# Reading the groove of a HepT-like protein: a minibinder design review

The target, a HepT-like ribonuclease domain-containing protein, offers a binder a broad, mostly helical surface. Greasy side chains run through its middle, and charged and polar ones line its edges. The binder, an 82-residue minibinder, covers that surface with three helices. Helix 1 and the long helix 3 lie along much of the site, and the shorter helix 2 covers one end.

Target sequence: MKLAENILRFEKHLEGAIRLKDKNISDYLVYNTLAMECFQAVNALIEIGEYIVAKNKLGFPSSYREIFELLEESGFITKNEL

Starting design: MTEEERRELREDALDFLYDLADNAPSFRSFLRFIREQVPEVLAESGEGLSEEEAARRVFSSEIKYLQFFKGFAYALLEREEE

Nothing here was measured: the structures are computed models, and each verdict on binding reflects how a structure prediction model rated that variant's interface. Each variant was built on the current lead, which at first was the starting design.

## Helix 3, along the greasy middle

The first variant was Q67H+F69R, two mutations on the binder's helix 3. Q67 had rested against the target's L14 and I18, and F69 against the target's L45. The calculation strongly disfavored the pair, and the lead was kept. The model could not place this variant reliably, so it has no new contacts to read. A likely problem is the positive charge of R69 where an aromatic ring had met a leucine, but the two mutations were not separated.

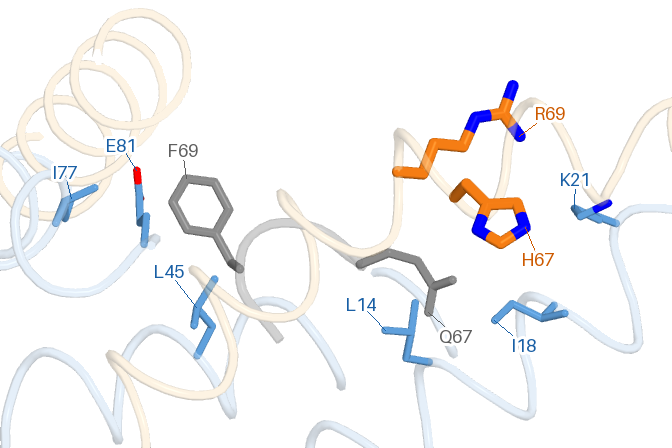
Q67H and F69R laid onto the earlier design's pose, with the old side chains gray, the new ones orange and target residues including L14, I18 and L45 blue. Dashes in these pictures mark polar contacts in a single prediction; only those that persist from model to model count as bonds in the text.

Next came F72W, further along helix 3, where F72 had touched the target's I77. The modelled interface improved, and F72W became the current lead. W72 reached the target's L45, I48, L71, I77 and N80, and its side chain hydrogen-bonded to the backbone of F76. Elsewhere, binder R10 formed a salt bridge with the target's E81, while D22 lost its packing against R65 and L66 its contact with V42. The larger aromatic surface, with a polar group able to hydrogen-bond, probably suits this mixed patch better.

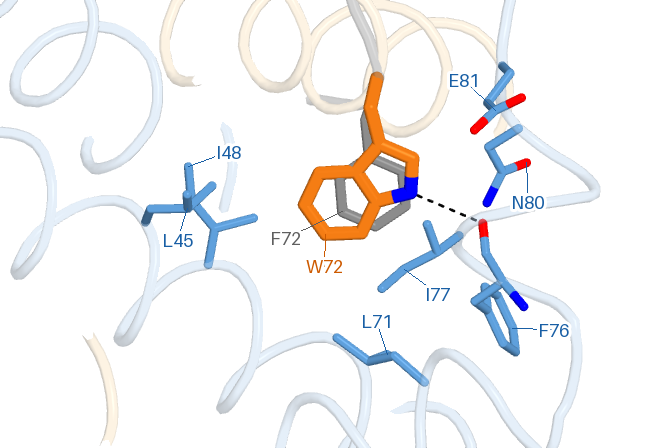
F72W beside the target's L45, I48, L71, F76, I77 and N80.

S60E+A75Y changed two more helix 3 positions. S60 had only grazed the target's K21, and A75 had sat against the target's L82. Predicted binding was unchanged, so the lead stayed. E60 came near the target's D22, which is also negative, and Y75 held no lasting contact. Binder F68 picked up L82, but R10 lost its salt bridge with E81. The added bulk at 75 apparently found nothing to hold.

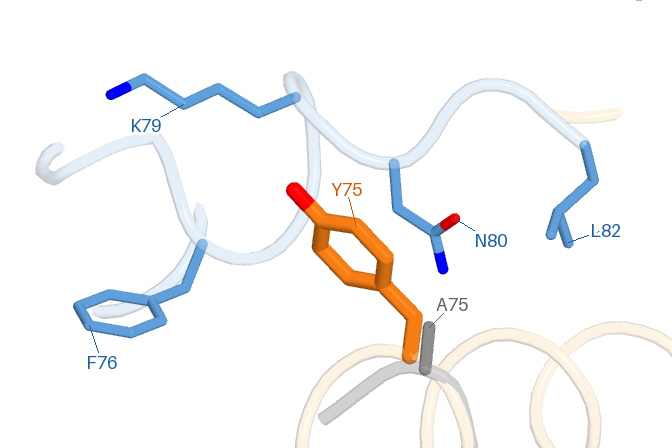
A75Y near the target's F76, K79, N80 and L82.

## Helix 1 and the end covered by helix 2

D15E altered a helix 1 residue that had no lasting contact with the target. The predicted effect was neutral, and the lead did not change. E15 made no contact either, though R56 on helix 3 lost its packing against the target's I25. Both side chains are negative and differ little in length, which fits the result.

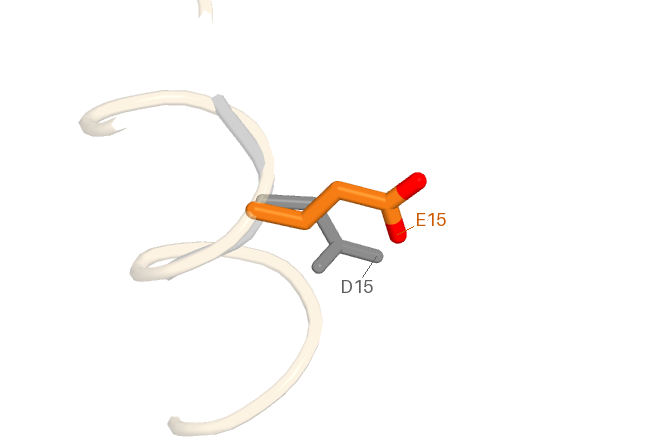
D15E on helix 1, with no target residue close enough to be drawn.

F30H was made on helix 2, where F30 had packed against the target's A35, C38 and F39. The calculation saw no real difference, and the lead was retained. H30 kept only F39. Around it, R10 touched the target's T78 and E62 touched C38, while Y18 lost a backbone hydrogen bond to R65 and A21 lost F68. The new contacts may have offset the lost ones, but that is only a guess.

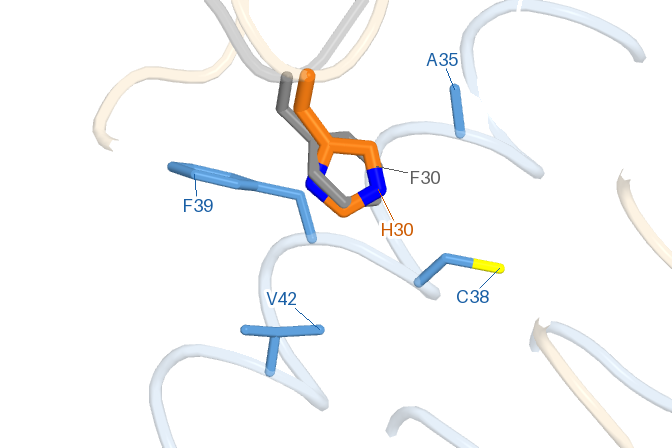
F30H facing the target's A35, C38, F39 and V42.

## A helix 3 phenylalanine and the loop before the helix

F68M replaced a binder phenylalanine on helix 3 that had no lasting hold on the target. The variant was expected to bind about as well as the lead, which was kept. M68 brushed the target's L82. R10 also met L82, D22 met R65 and A24 met Y64, while L17 let go of L45. One greasy side chain had replaced another at a lightly used spot, so a small effect is unsurprising.

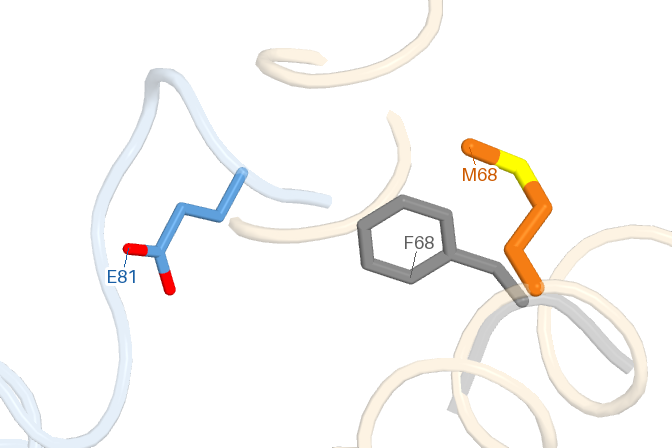
F68M on helix 3, with the target's E81 nearby.

G46P fell in the loop between helices 2 and 3, where G46 had touched nothing on the target. This variant was favored by the calculation and became the current lead. P46 touched nothing either. At a distance, R10 gained the target's I77 and D22 gained R65, while Y18 lost its backbone hydrogen bond to R65 and A21 lost F68. These shifts do not explain the gain. Proline is more rigid than glycine, so a steadier loop is one possible reason.

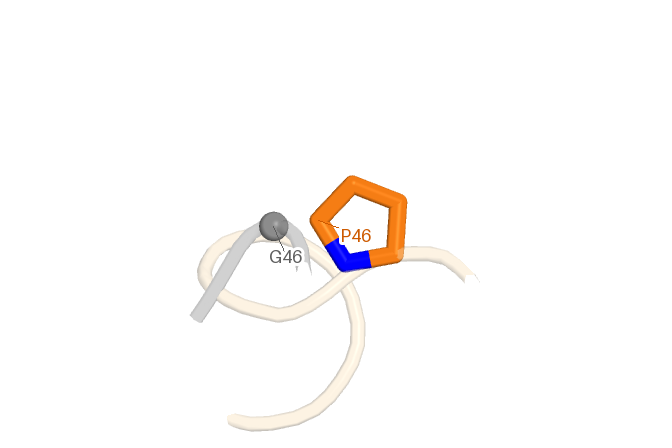
G46P in the binder's loop, with no target residue close enough to be drawn.

## The aromatic face of helix 2, and the far end of helix 1

F27P+L31Q put two mutations on helix 2. F27 had packed against the target's A35, M36 and F39, and L31 had lightly met Y31, N32 and A35. The pair was predicted to be a weaker binder, and the lead stood. P27 kept M36 and F39 but lost A35, which Q31 now touched, and Q67 gained the target's I18. Less greasy surface at this end may have cost something, though the pair alone cannot say which mutation mattered.

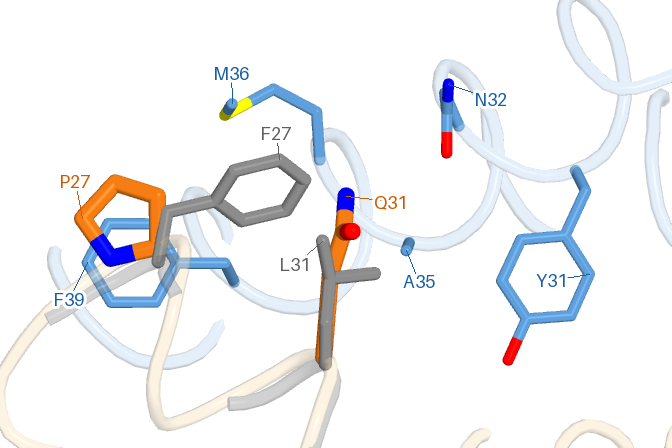
F27P and L31Q against the target's Y31, N32, A35, M36 and F39.

E4A removed a negative charge near the start of helix 1, from a residue that had no lasting contact with the target. Predicted binding held level, and the lead was unchanged. A4 made no contact, and R10 lost its packing against I77. A residue this far from the target would be expected to matter little.

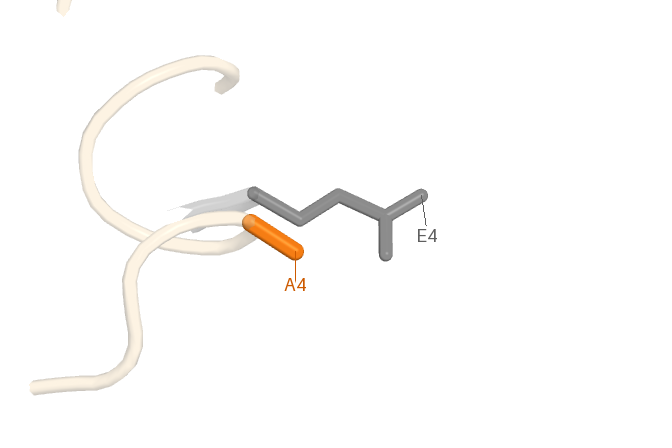
E4A near the start of helix 1, with no target residue close enough to be drawn.

## Helix 1 over the charged edge

Y18K+L20A changed two helix 1 positions. Y18 had lain against the target's R65, F68 and E69, and its side chain had hydrogen-bonded to E72 and to the backbone of F68 and E69. L20 had touched V42. The modelled interface improved, and the double mutant became the current lead. K18 stayed against R65, F68 and E69, formed a salt bridge with E72 and made a hydrogen bond to R65 through its own backbone. A20 still touched V42. Nearby, D19 formed a salt bridge with R65, and A21 gained I46 and F68 but lost R65; further off, F30 lost A35 and Y74 lost I7. Lysine's positive charge plausibly suits the acidic E72, but the gain belongs to the pair.

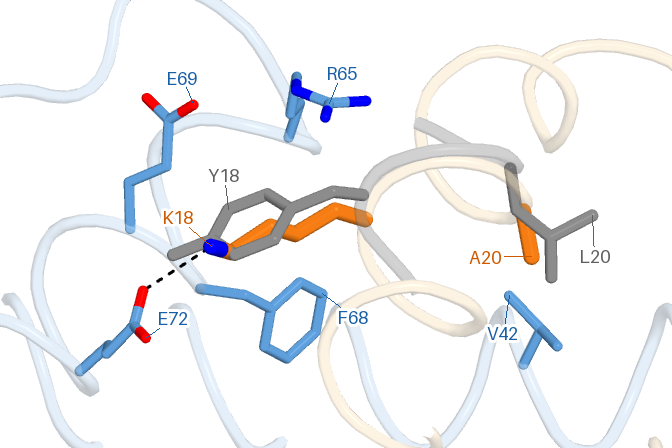
Y18K and L20A near the target's V42, R65, F68, E69 and E72.

## Helix 2 revisited

F27P was then made alone on the new lead, where F27 again met the target's A35, M36 and F39. Predicted binding was essentially unchanged, so the lead remained. P27 kept M36 and F39, and L31 gained M36. Proline is also nonpolar, which may be why the swap was tolerated. The earlier loss with F27P+L31Q therefore seems to depend on Q31, alone or in combination, although the two tests used different leads.

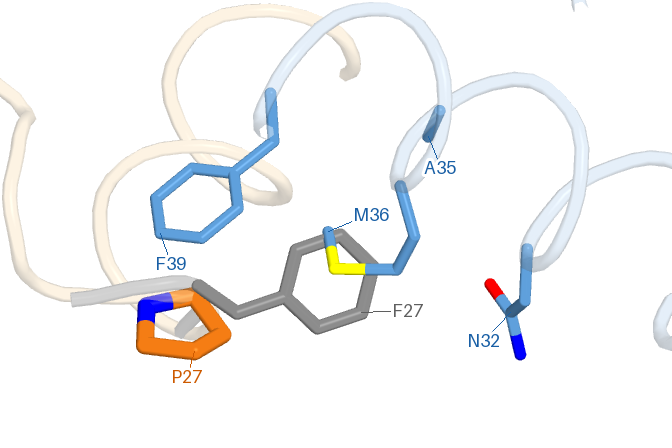
F27P beside the target's N32, A35, M36 and F39.

F27D+F59V paired the same helix 2 position with one on helix 3. F59 had packed against the target's Y31, L34 and A35. The calculation disfavored the variant, and the lead was kept. D27 still touched M36 and F39, while V59 touched K21, Y31 and L34 but not A35. L17 gained V42, L31 gained M36, and I34 exchanged A35 for Y31; E52 lost I25 and L66 lost A41. A charge at 27 and a smaller side chain at 59 both fit poorly with greasy neighbors, and the test does not separate them.

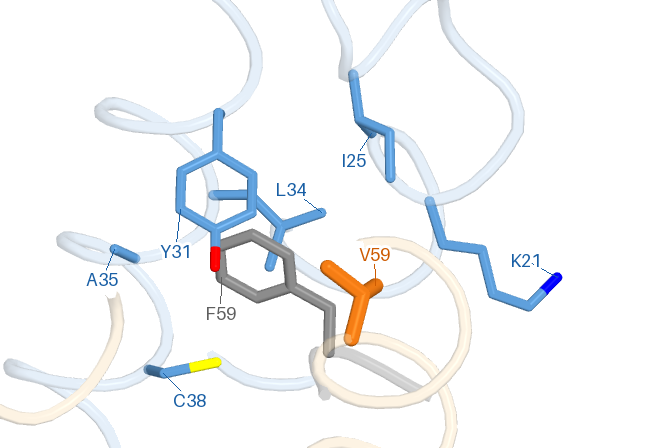
F59V near the target's K21, I25, Y31, L34, A35 and C38.

## Core leucines and the tail of helix 3

L14T was made on helix 1, where the binder's L14 had packed against the target's E72 and I77. The predicted effect was negligible, and the lead stayed. T14 kept I77 and lost E72. Threonine still has a methyl group to offer I77, which may be enough here.

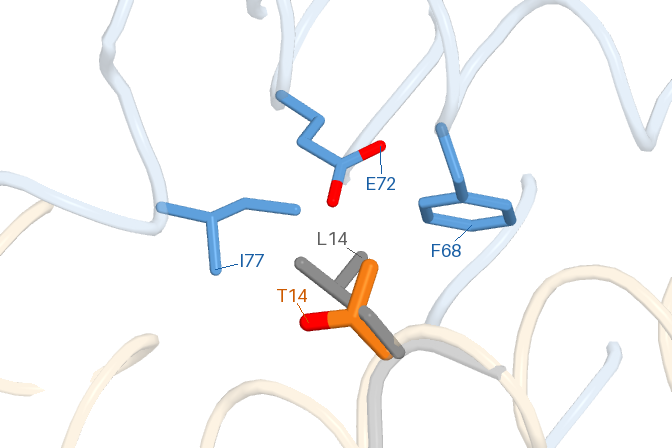
L14T near the target's F68, E72 and I77.

L66N+E80D joined two helix 3 mutations. L66 had sat among the target's F10, L14, C38 and A41. E80 had touched L3 and Y51, hydrogen-bonded to Y51 and formed a salt bridge with K55. The modelled interface deteriorated sharply, and the lead was retained. The model gave no dependable placement, so the new contacts are unknown. Polar N66 among mostly greasy neighbors is a plausible cause, but the pair leaves that open.

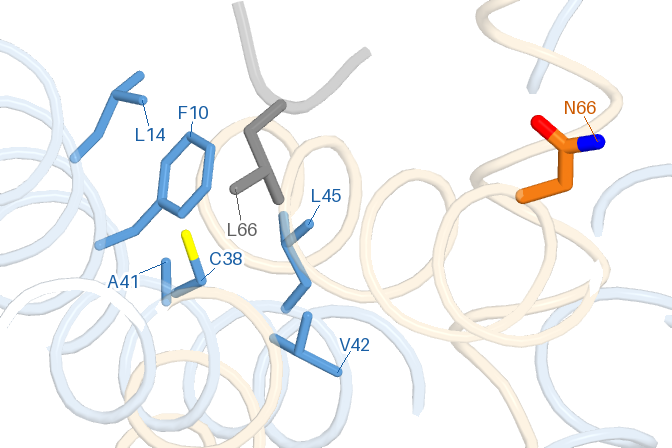
L66N laid onto the earlier design's pose, near the target's F10, L14, C38, A41, V42 and L45.

E80L then tested position 80 alone, removing the side chain that had bonded with the target's Y51 and K55. Predicted binding did not move, and the lead held. L80 only skimmed L3 and I52, without the hydrogen bond or salt bridge. Those polar links apparently counted for little in the calculation, perhaps because the position lies at the edge. This does not show how E80D would behave alone.

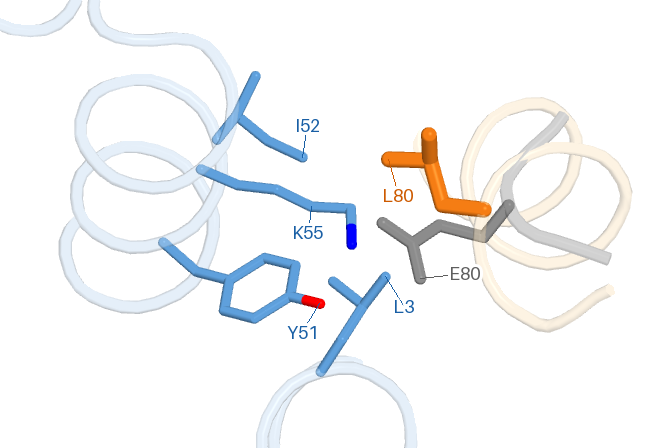
E80L near the target's L3, Y51, I52 and K55.

E8R+Y74R changed helix 1 and helix 3 together. E8 had no lasting contact with the target, while Y74 had packed against and hydrogen-bonded to the target's E11. The variant was expected to bind no better and no worse, so the lead was kept. R8 remained without a contact, R74 formed a salt bridge with E11, and E80 lost its packing against Y51. Arginine's opposite charge may have made up for the lost tyrosine contacts.

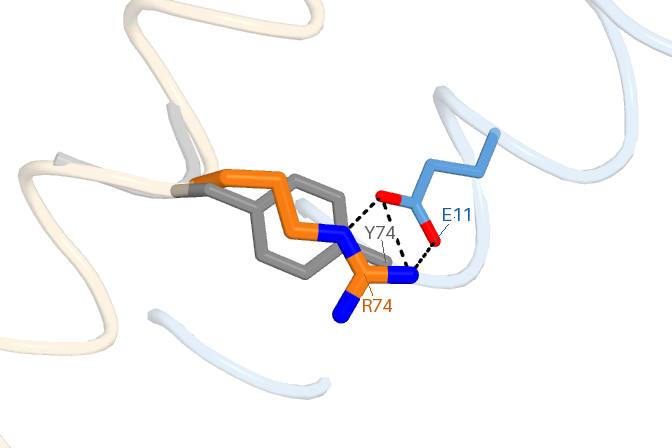
Y74R facing the target's E11.

L76M altered a helix 3 leucine that had packed against the target's I52 and N80. The calculation rated the two about equal, and the lead stayed in place. M76 kept both contacts and added F76. W72 also gained I52, Y74 gained I7 and L77 gained L3. Both side chains are nonpolar and similar in size, which fits the flat result, though the extra contacts brought no predicted benefit.

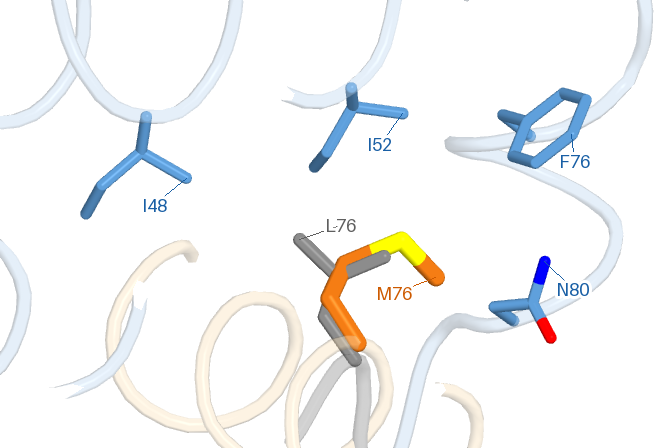
L76M among the target's I48, I52, F76 and N80.

## Where helix 1 ends, and back to position 18

A24S+R35M joined the end of helix 1 to helix 2. A24 had made a backbone hydrogen bond to the target's N43, and R35 had come only lightly near Y31. The predicted effect was strongly negative, and the lead was kept. The variant had no reliable placement, so its contacts cannot explain the drop, and neither mutation can be singled out.

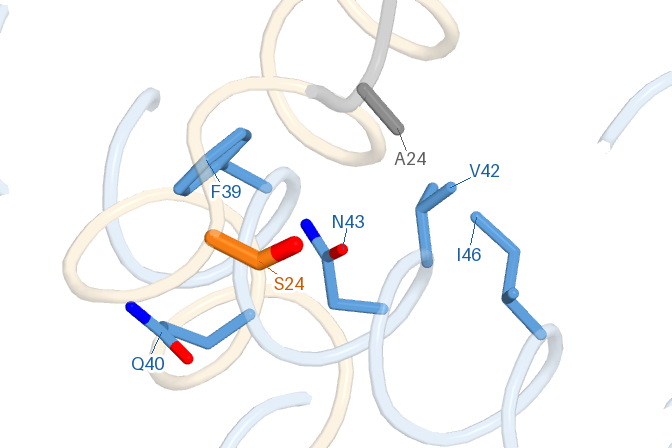
A24S laid onto the earlier design's pose, near the target's F39, Q40, V42, N43 and I46.

K18W returned to helix 1, where K18 had packed against R65, F68 and E69, bonded to R65 through its backbone and formed a salt bridge with E72. Predicted binding was reduced, and the lead remained. W18 kept the three packing contacts but lost both the backbone hydrogen bond and the salt bridge, and A21 lost I46. Neutral tryptophan cannot replace lysine's charge beside E72, a likely part of the loss.

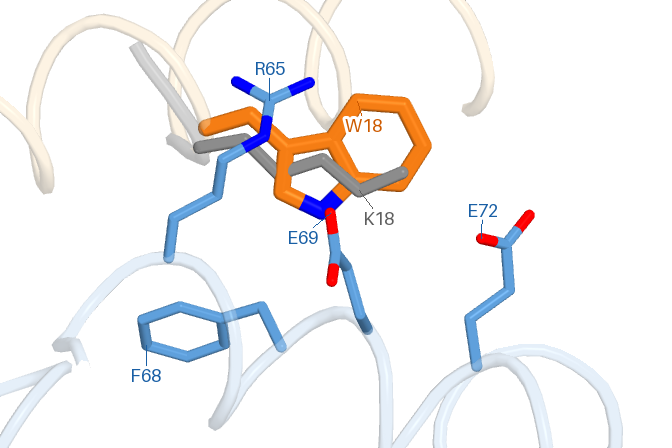
K18W near the target's R65, F68, E69 and E72.

## The final design and what this target wants

The best design carries F72W, G46P, Y18K and L20A, and its interface is predicted to be far better than that of the starting design.

Final design: MTEEERRELREDALDFLKDAADNAPSFRSFLRFIREQVPEVLAESPEGLSEEEAARRVFSSEIKYLQFFKGWAYALLEREEE

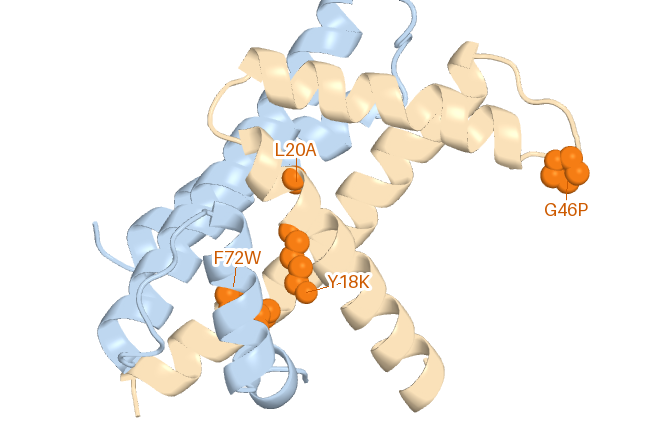
The whole final complex, with the target pale blue, the binder pale orange and the side chains that differ from the start shown as orange spheres.

The predictions favor a large aromatic at binder position 72, where tryptophan spans the target's L45-to-N80 patch and also bonds to its backbone. At position 18 they favor lysine, which pairs with E72; tryptophan there kept the packing but was predicted to be weaker. L20A came in with Y18K, so its own value is unknown. P46 helped without touching the target, a reminder that a binder's loops can matter too.

The greasy middle seems to call for nonpolar side chains. L66 and F69 are best left alone, since the variants carrying L66N and F69R fared very badly, though each had a partner mutation. On helix 2, position 27 tolerated proline by itself; the predictions advise more caution about Q31 and about the D27 and V59 pair. A24 and R35 also deserve care, because changing them together was costly for reasons the models do not show.

Other positions look more forgiving. L14T, F30H, F68M, E80L and L76M each left predicted binding about level, as did the pair containing Y74R. A lost contact, even a salt bridge, therefore did not always carry a predicted cost. The contacts most worth protecting are the broad aromatic one at 72 and the charged one at 18.